Q: The target is 2-amino-4-hydroxy-6-hydroxymethyldihydropteridine diphosphokinase from Brockia lithotrophica.

Target sequence: MAHLWIALGSNLGVRIRNLAYAVNALREEFVLLGISSVYETEPWGVEGPQPPYLNAVLHADAGDLAPEEVLERLERIEGALGRDPAEKGKFLPRPLDADLLLYGDVVWRSSRLVLPHPRMWERPFVLRPLLDVSPDVRDPLSGETALSFWERLREVDRGGIRRWFSAEDLLRLADLLRGN

Starting minibinder: DDERFERILEKLIDYLENNDDDDDDDDDDDFEFSRETAKFILRMLYKEFKDDDNEWAEKIKKALER

A: Every structure and binding outcome here is predicted rather than measured.

Q: Round one changes the binder's aspartate 2 to leucine, arginine 4 to isoleucine, methionine 44 to serine and glutamate 48 to aspartate. What happens?

A: Predicted affinity falls. Neither design can be placed reliably on the target, so contacts cannot explain the difference. The starting design remains the current lead.

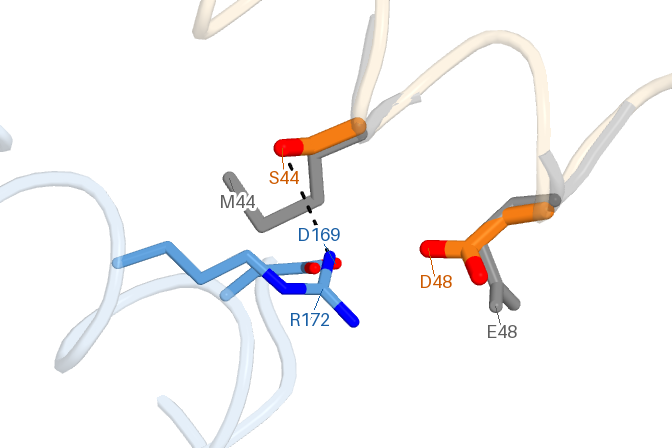
Glutamate 48 to aspartate and methionine 44 to serine near target Asp169 and Arg172, with the old binder overlaid on the new pose, old side chains gray, new ones orange and target residues blue. Each close-up shows one of several predicted models, with close polar atoms joined by dashes; the discussion ignores those that don't recur across predictions.

Q: What about glutamate 48 to serine alone?

A: That is predicted to weaken binding. It shortens a side chain in the binder's second helix and removes its charge, but both poses are too uncertain to identify a lost contact.

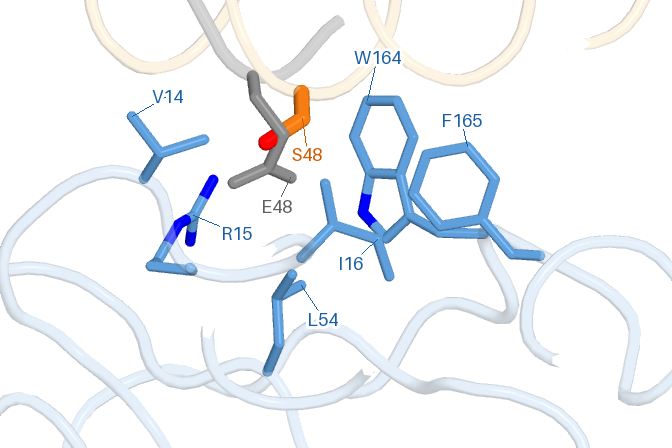
Glutamate 48 to serine, with target Arg15, Ile16 and Trp164.

Q: And glutamate 48 to methionine with phenylalanine 49 to leucine?

A: Predicted binding is reduced, again without a dependable pose to explain why. The starting design stays.

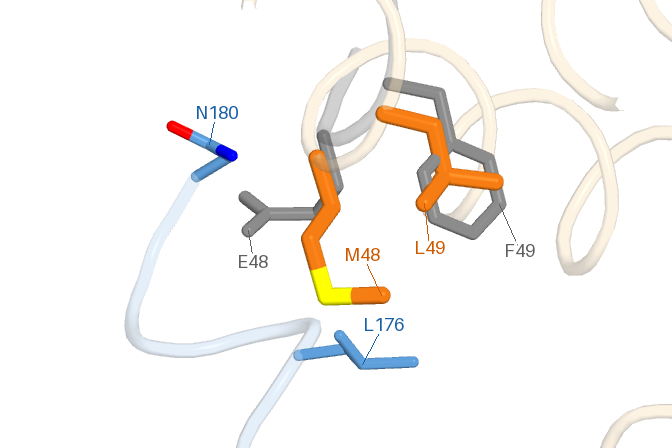
Glutamate 48 to methionine and phenylalanine 49 to leucine near target Leu176 and Asn180, with the old binder overlaid on the new pose.

Q: Round four changes aspartate 29 to asparagine. How does it fare?

A: Predicted affinity rises, making this the current lead. The binder now has a credible pose, although its Asn29 makes no consistent target contact. The position lies in an aspartate-rich loop, so removing one negative charge may ease repulsion within the binder.

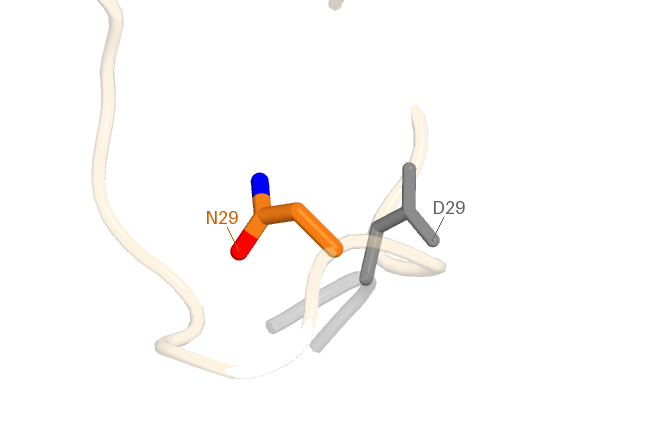
Aspartate 29 to asparagine, with no target residue near enough to show.

Q: On that background, what do isoleucine 41 to tyrosine and glutamate 48 to methionine do?

A: Predicted affinity falls sharply, and the pose becomes uncertain. In the current lead, Ile41 rests against target Leu176, while Glu48 forms a salt bridge with target Arg15 and a hydrogen bond to the backbone of target Ile16. Methionine cannot replace those polar interactions, and tyrosine may be too bulky. Either could be responsible.

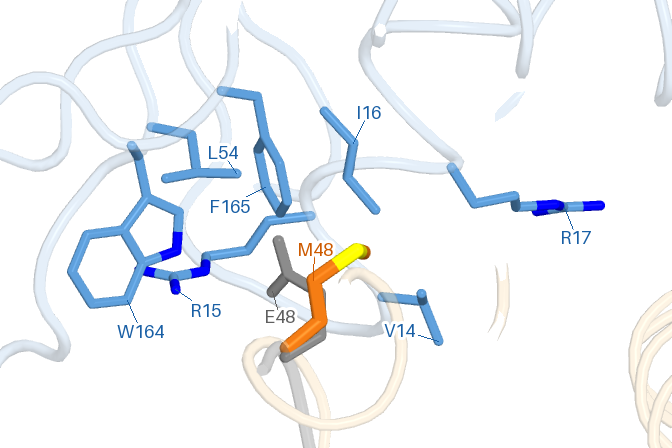
Glutamate 48 to methionine, overlaid on the earlier pose near target Arg15 and Ile16.

Q: How about lysine 47 to arginine with glutamate 48 to alanine?

A: The pair is predicted to weaken binding greatly, leaving no reliable pose. The binder's Lys47 lies against target Trp164 and Phe165 and hydrogen-bonds to the Trp164 backbone. Arginine keeps the charge but changes the geometry, while alanine removes the carboxylate that pairs with target Arg15. Both may contribute.

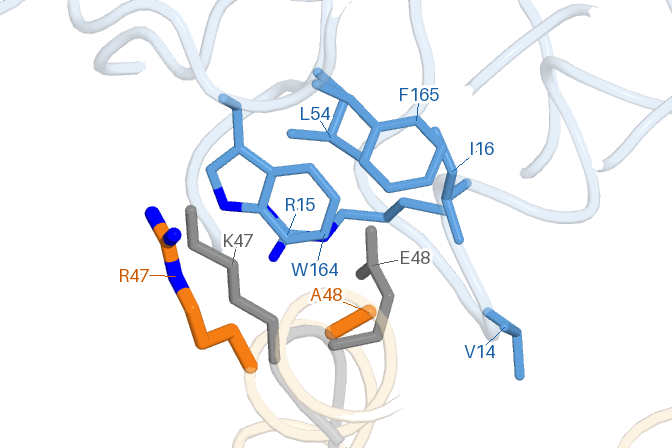
Glutamate 48 to alanine and lysine 47 to arginine, with target Arg15, Ile16, Trp164 and Phe165.

Q: And lysine 47 to phenylalanine by itself?

A: Predicted binding is greatly reduced, and the binder's placement is unclear. A phenyl ring cannot donate the hydrogen bond to target Trp164, and it may fit poorly where a flexible chain lay. The round four design remains the current lead.

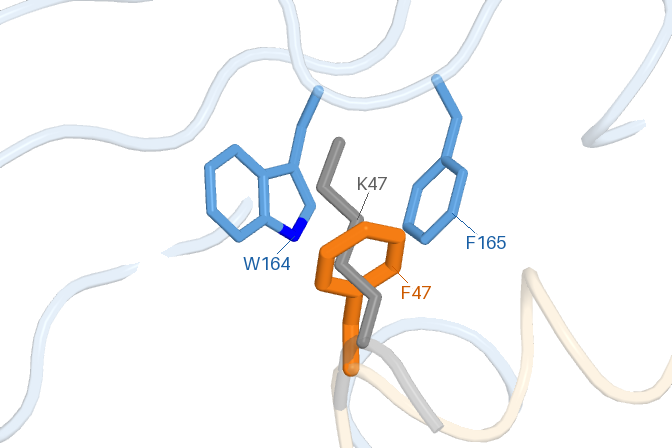
Lysine 47 to phenylalanine, overlaid on the earlier pose beside target Trp164 and Phe165.

Q: Round eight brings aspartate 28 to valine and phenylalanine 40 to arginine. What follows?

A: Predicted binding is improved, and both carry forward. The binder's Phe40 sat against target Asp169 and Arg172. Arg40 instead forms a salt bridge with Asp169, which may outweigh repulsion from the nearby Arg172. The binder's Val28 has no lasting target contact but removes another loop charge, so the credit cannot be assigned.

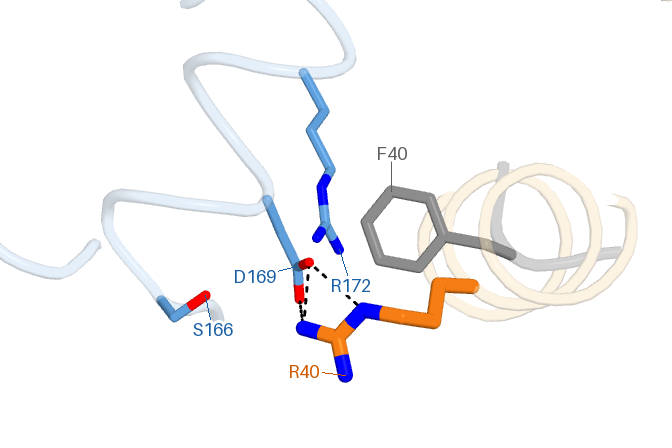
Phenylalanine 40 to arginine, with target Ser166, Asp169 and Arg172.

Q: What of aspartate 1 to tyrosine, leucine 12 to valine, threonine 37 to leucine and phenylalanine 49 to tyrosine?

A: Predicted affinity falls, so the set is dropped. In the current lead, the Asp1 backbone hydrogen-bonds to target Arg17, while Leu12, Thr37 and Phe49 meet target Leu176, Arg172 and Val14, respectively. A shorter valine might lose its reach, but the variant has no trustworthy pose and no single cause stands out.

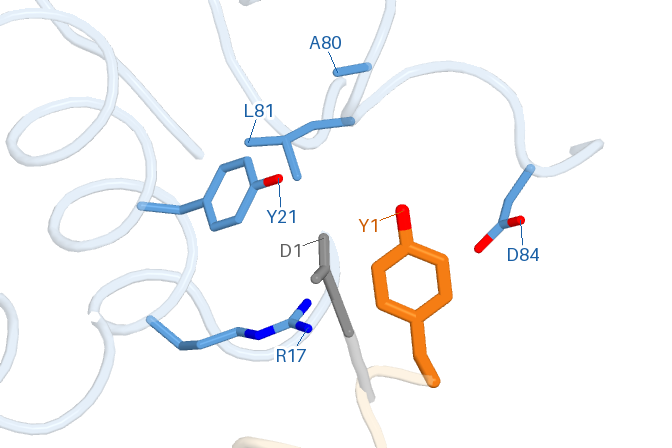
Aspartate 1 to tyrosine, overlaid on the earlier pose near target Arg17 and Tyr21.

Q: Round ten is arginine 4 to isoleucine alone. What is the result?

A: It is predicted to weaken binding and is not kept. Arg4, in the binder's first helix, only grazes target Leu177 and Asn180, yet the pose becomes uncertain with isoleucine. Such light contacts do not explain the drop.

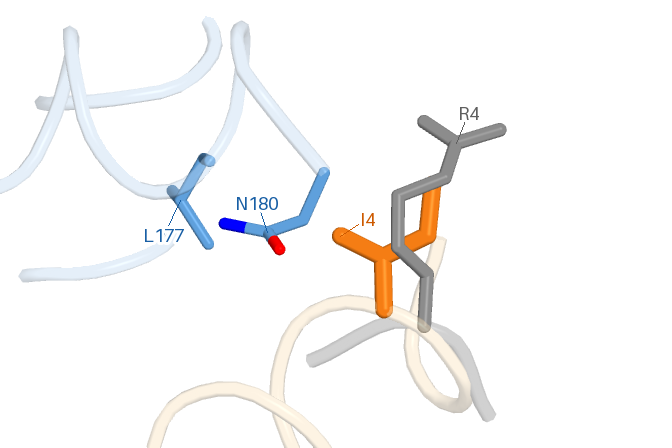
Arginine 4 to isoleucine, with target Leu177 and Asn180.

Q: What do phenylalanine 5 to leucine and phenylalanine 33 to valine do?

A: Together they are predicted to strengthen binding, and both join the current lead. Leu5 keeps the contacts with target Val14, Arg17 and Leu177, while Val33 touches target Leu176 more lightly than the ring did. The binder's Arg4 now settles against target Leu177, and its Ile41 against target Arg172 and Leu173. Smaller side chains may let both helices sit more snugly.

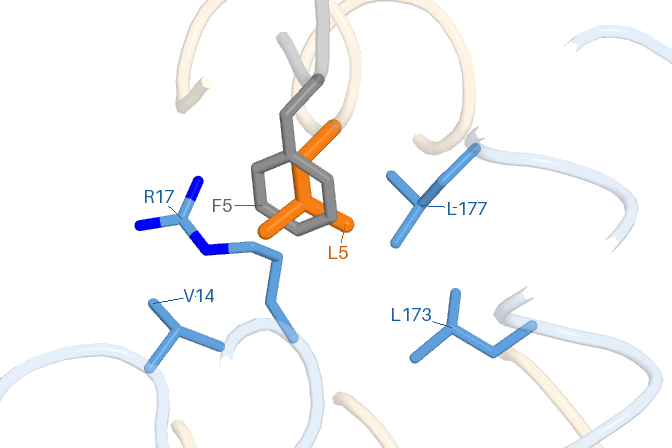
Phenylalanine 5 to leucine, with target Val14, Arg17, Leu173 and Leu177.

Q: And isoleucine 8 to tyrosine with leucine 45 to isoleucine?

A: Predicted affinity falls steeply, so neither stays. Tyr8 retains contact with target Leu176 and Leu177 and adds hydrogen bonds to the backbone of target Gly179 and Asn180. Binder position 45 stays marginal. However, the binder's Arg4 and Ile41 lose their packing against target Leu177 and Leu173, and its Glu48 loses the hydrogen bond to target Ile16. The larger ring may gain local contacts by displacing the rest of the binder.

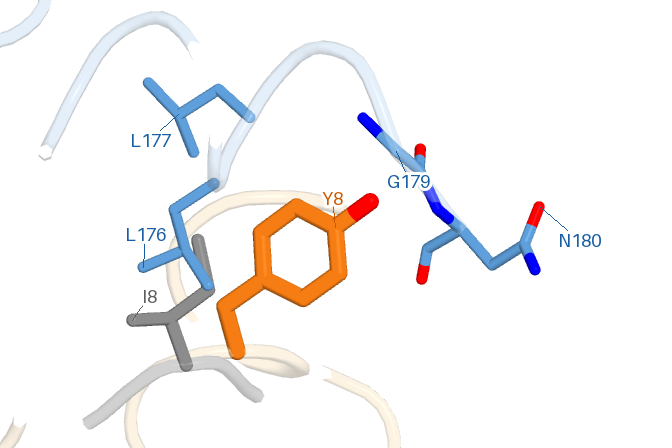
Isoleucine 8 to tyrosine, with target Leu176, Leu177, Gly179 and Asn180.

Q: Round thirteen changes methionine 44 to alanine and phenylalanine 49 to leucine. How does that compare?

A: Predicted binding is improved, and this becomes the current lead. Met44 reached target Ile16, Phe165, Asp169 and Leu173, whereas Ala44 sits against target Trp164 and Phe165. Leu49 only brushes target Val14, where the ring had fuller contact. The binder's Ile8, Leu12 and Glu48 gain contacts with target Asn180, Leu176 and Val14, though others go, including binder Lys47 against target Phe165. Less bulk may allow a better overall seating.

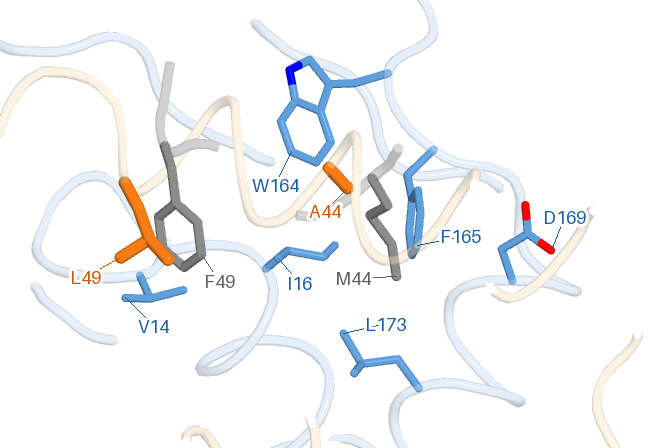
Methionine 44 to alanine and phenylalanine 49 to leucine, with target Val14, Ile16, Trp164 and Phe165.

Q: What about phenylalanine 31 to valine with leucine 45 to isoleucine?

A: Predicted binding is essentially unchanged, and the current lead stands. Val31 adds target Arg172 and Asp175 to the existing Leu176 contact, while the binder's Ile45 remains peripheral. In the binder's loop, Val28 meets target Leu176 and Asn29 hydrogen-bonds to the target backbone. But binder Arg4 and Arg7 lose hydrogen bonds to target Asn180, so gains and losses may cancel.

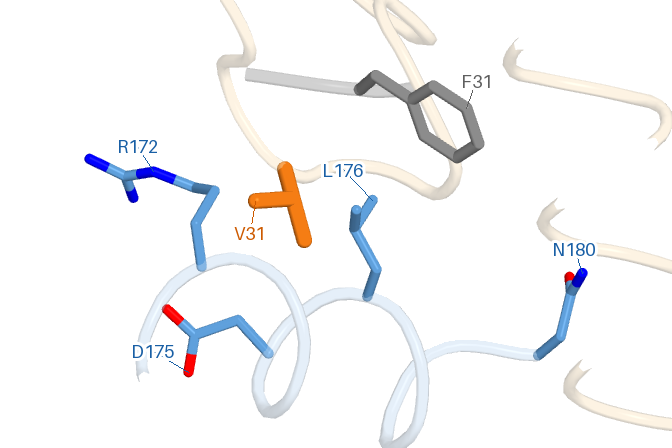
Phenylalanine 31 to valine, with target Arg172, Asp175 and Leu176.

Q: How does arginine 4 to isoleucine fare on this background?

A: It leaves predicted affinity about the same and is not adopted. Ile4 lies against target Leu177 and Asn180, perhaps compensating for the hydrogen bonds that binder Arg4 and Arg7 made to the target backbone there. The contrast with round ten suggests that a substitution's effect depends on the surrounding sequence.

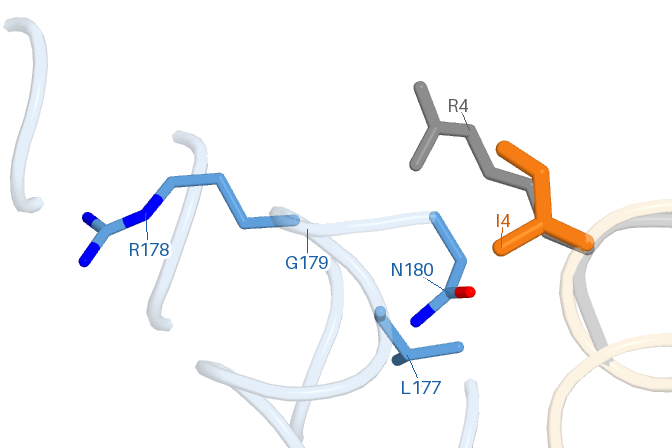
Arginine 4 to isoleucine, with target Leu177, Arg178, Gly179 and Asn180.

Q: Round sixteen combines arginine 4 to isoleucine, aspartate 27 to isoleucine, aspartate 30 to glycine and phenylalanine 31 to valine. What happens?

A: Predicted affinity rises, and all four enter the current lead. Ile4 contacts target Leu177, Val31 meets target Asp175 and Leu176, Gly30 skims target Asn180, and Ile27 finds no consistent partner. The binder's Val28 and Asn29 engage target Leu176, while its Arg7 and Ile8 release target Asn180. Since the substitutions at 4 and 31 brought no gain in earlier variants, the loop's lower charge or glycine's flexibility may make the difference, though neither is isolated.

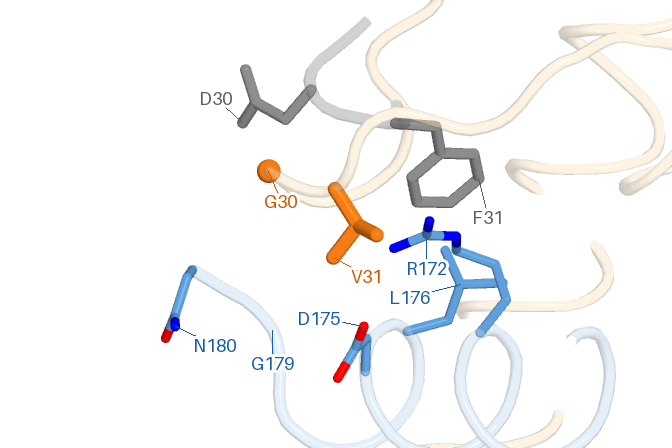
Phenylalanine 31 to valine and aspartate 30 to glycine, with target Asp175, Leu176 and Asn180.

Q: And aspartate 2 to arginine, valine 31 to isoleucine, glutamate 32 to arginine and alanine 44 to glutamate?

A: Predicted binding is much reduced, with no dependable pose. The binder's Asp2 forms a salt bridge with target Arg17, and its Glu32 backbone hydrogen-bonds to target Arg172, so both new arginines could face like charges. Glu44 puts bulk and charge where alanine met target Trp164 and Phe165, while Ile31 enlarges a side chain beside target Leu176. Any of these could contribute.

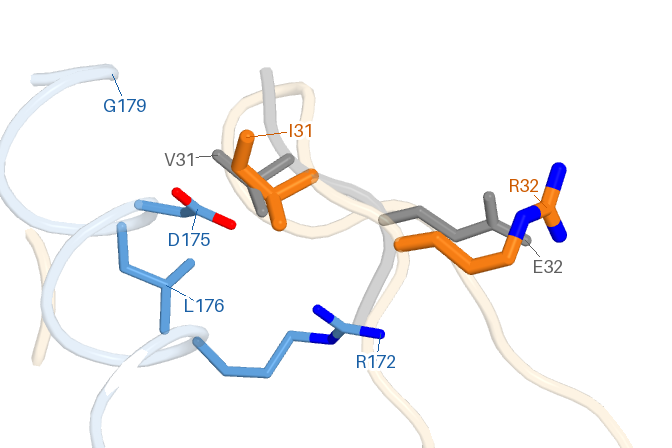
Valine 31 to isoleucine and glutamate 32 to arginine, with target Arg172, Asp175 and Leu176.

Q: Which design is best overall?

A: The round sixteen design, which has a confidently modelled interface and far better predicted binding than the start. It carries Ile4, Leu5, Ile27, Val28, Asn29, Gly30, Val31, Val33, Arg40, Ala44 and Leu49.

Final sequence: DDEILERILEKLIDYLENNDDDDDDDIVNGVEVSRETAKRILRALYKELKDDDNEWAEKIKKALER

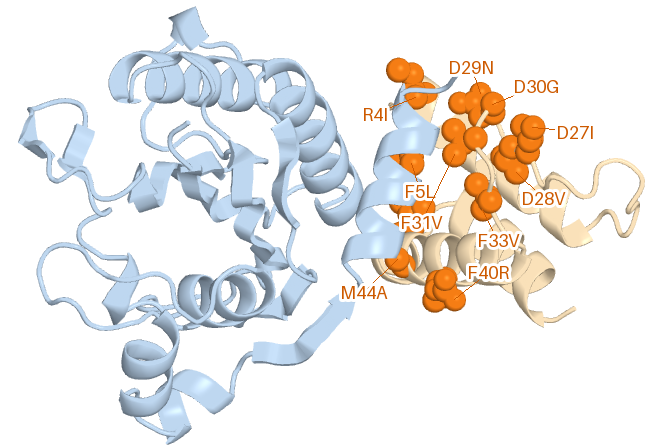
The final complex, with the target pale blue, the binder pale orange and side chains that differ from the start as orange spheres.

Q: What does this target want from a binder?

A: The predictions favor aliphatic side chains over the target's Val14, Leu173, Leu176 and Leu177. The binder supplies Ile4, Leu5, Ile8, Leu12 and Ile41 from its helices, and Val28, Val31 and Val33 from a less acidic loop, where Asn29 hydrogen-bonds to the target backbone.

Around that patch they favor complementary charges: binder Asp2 with target Arg17, binder Arg40 with target Asp169, and binder Glu48 with target Arg15. Beside target Trp164 and Phe165, they favor a small residue at binder position 44 and lysine at 47.

They disfavor phenylalanine at 47, and every variant that replaces Glu48 has lower predicted affinity. Tyrosine at 8 or 41, glutamate at 44 and arginine at 2 or 32 also look best avoided, though that evidence comes only from combined substitutions.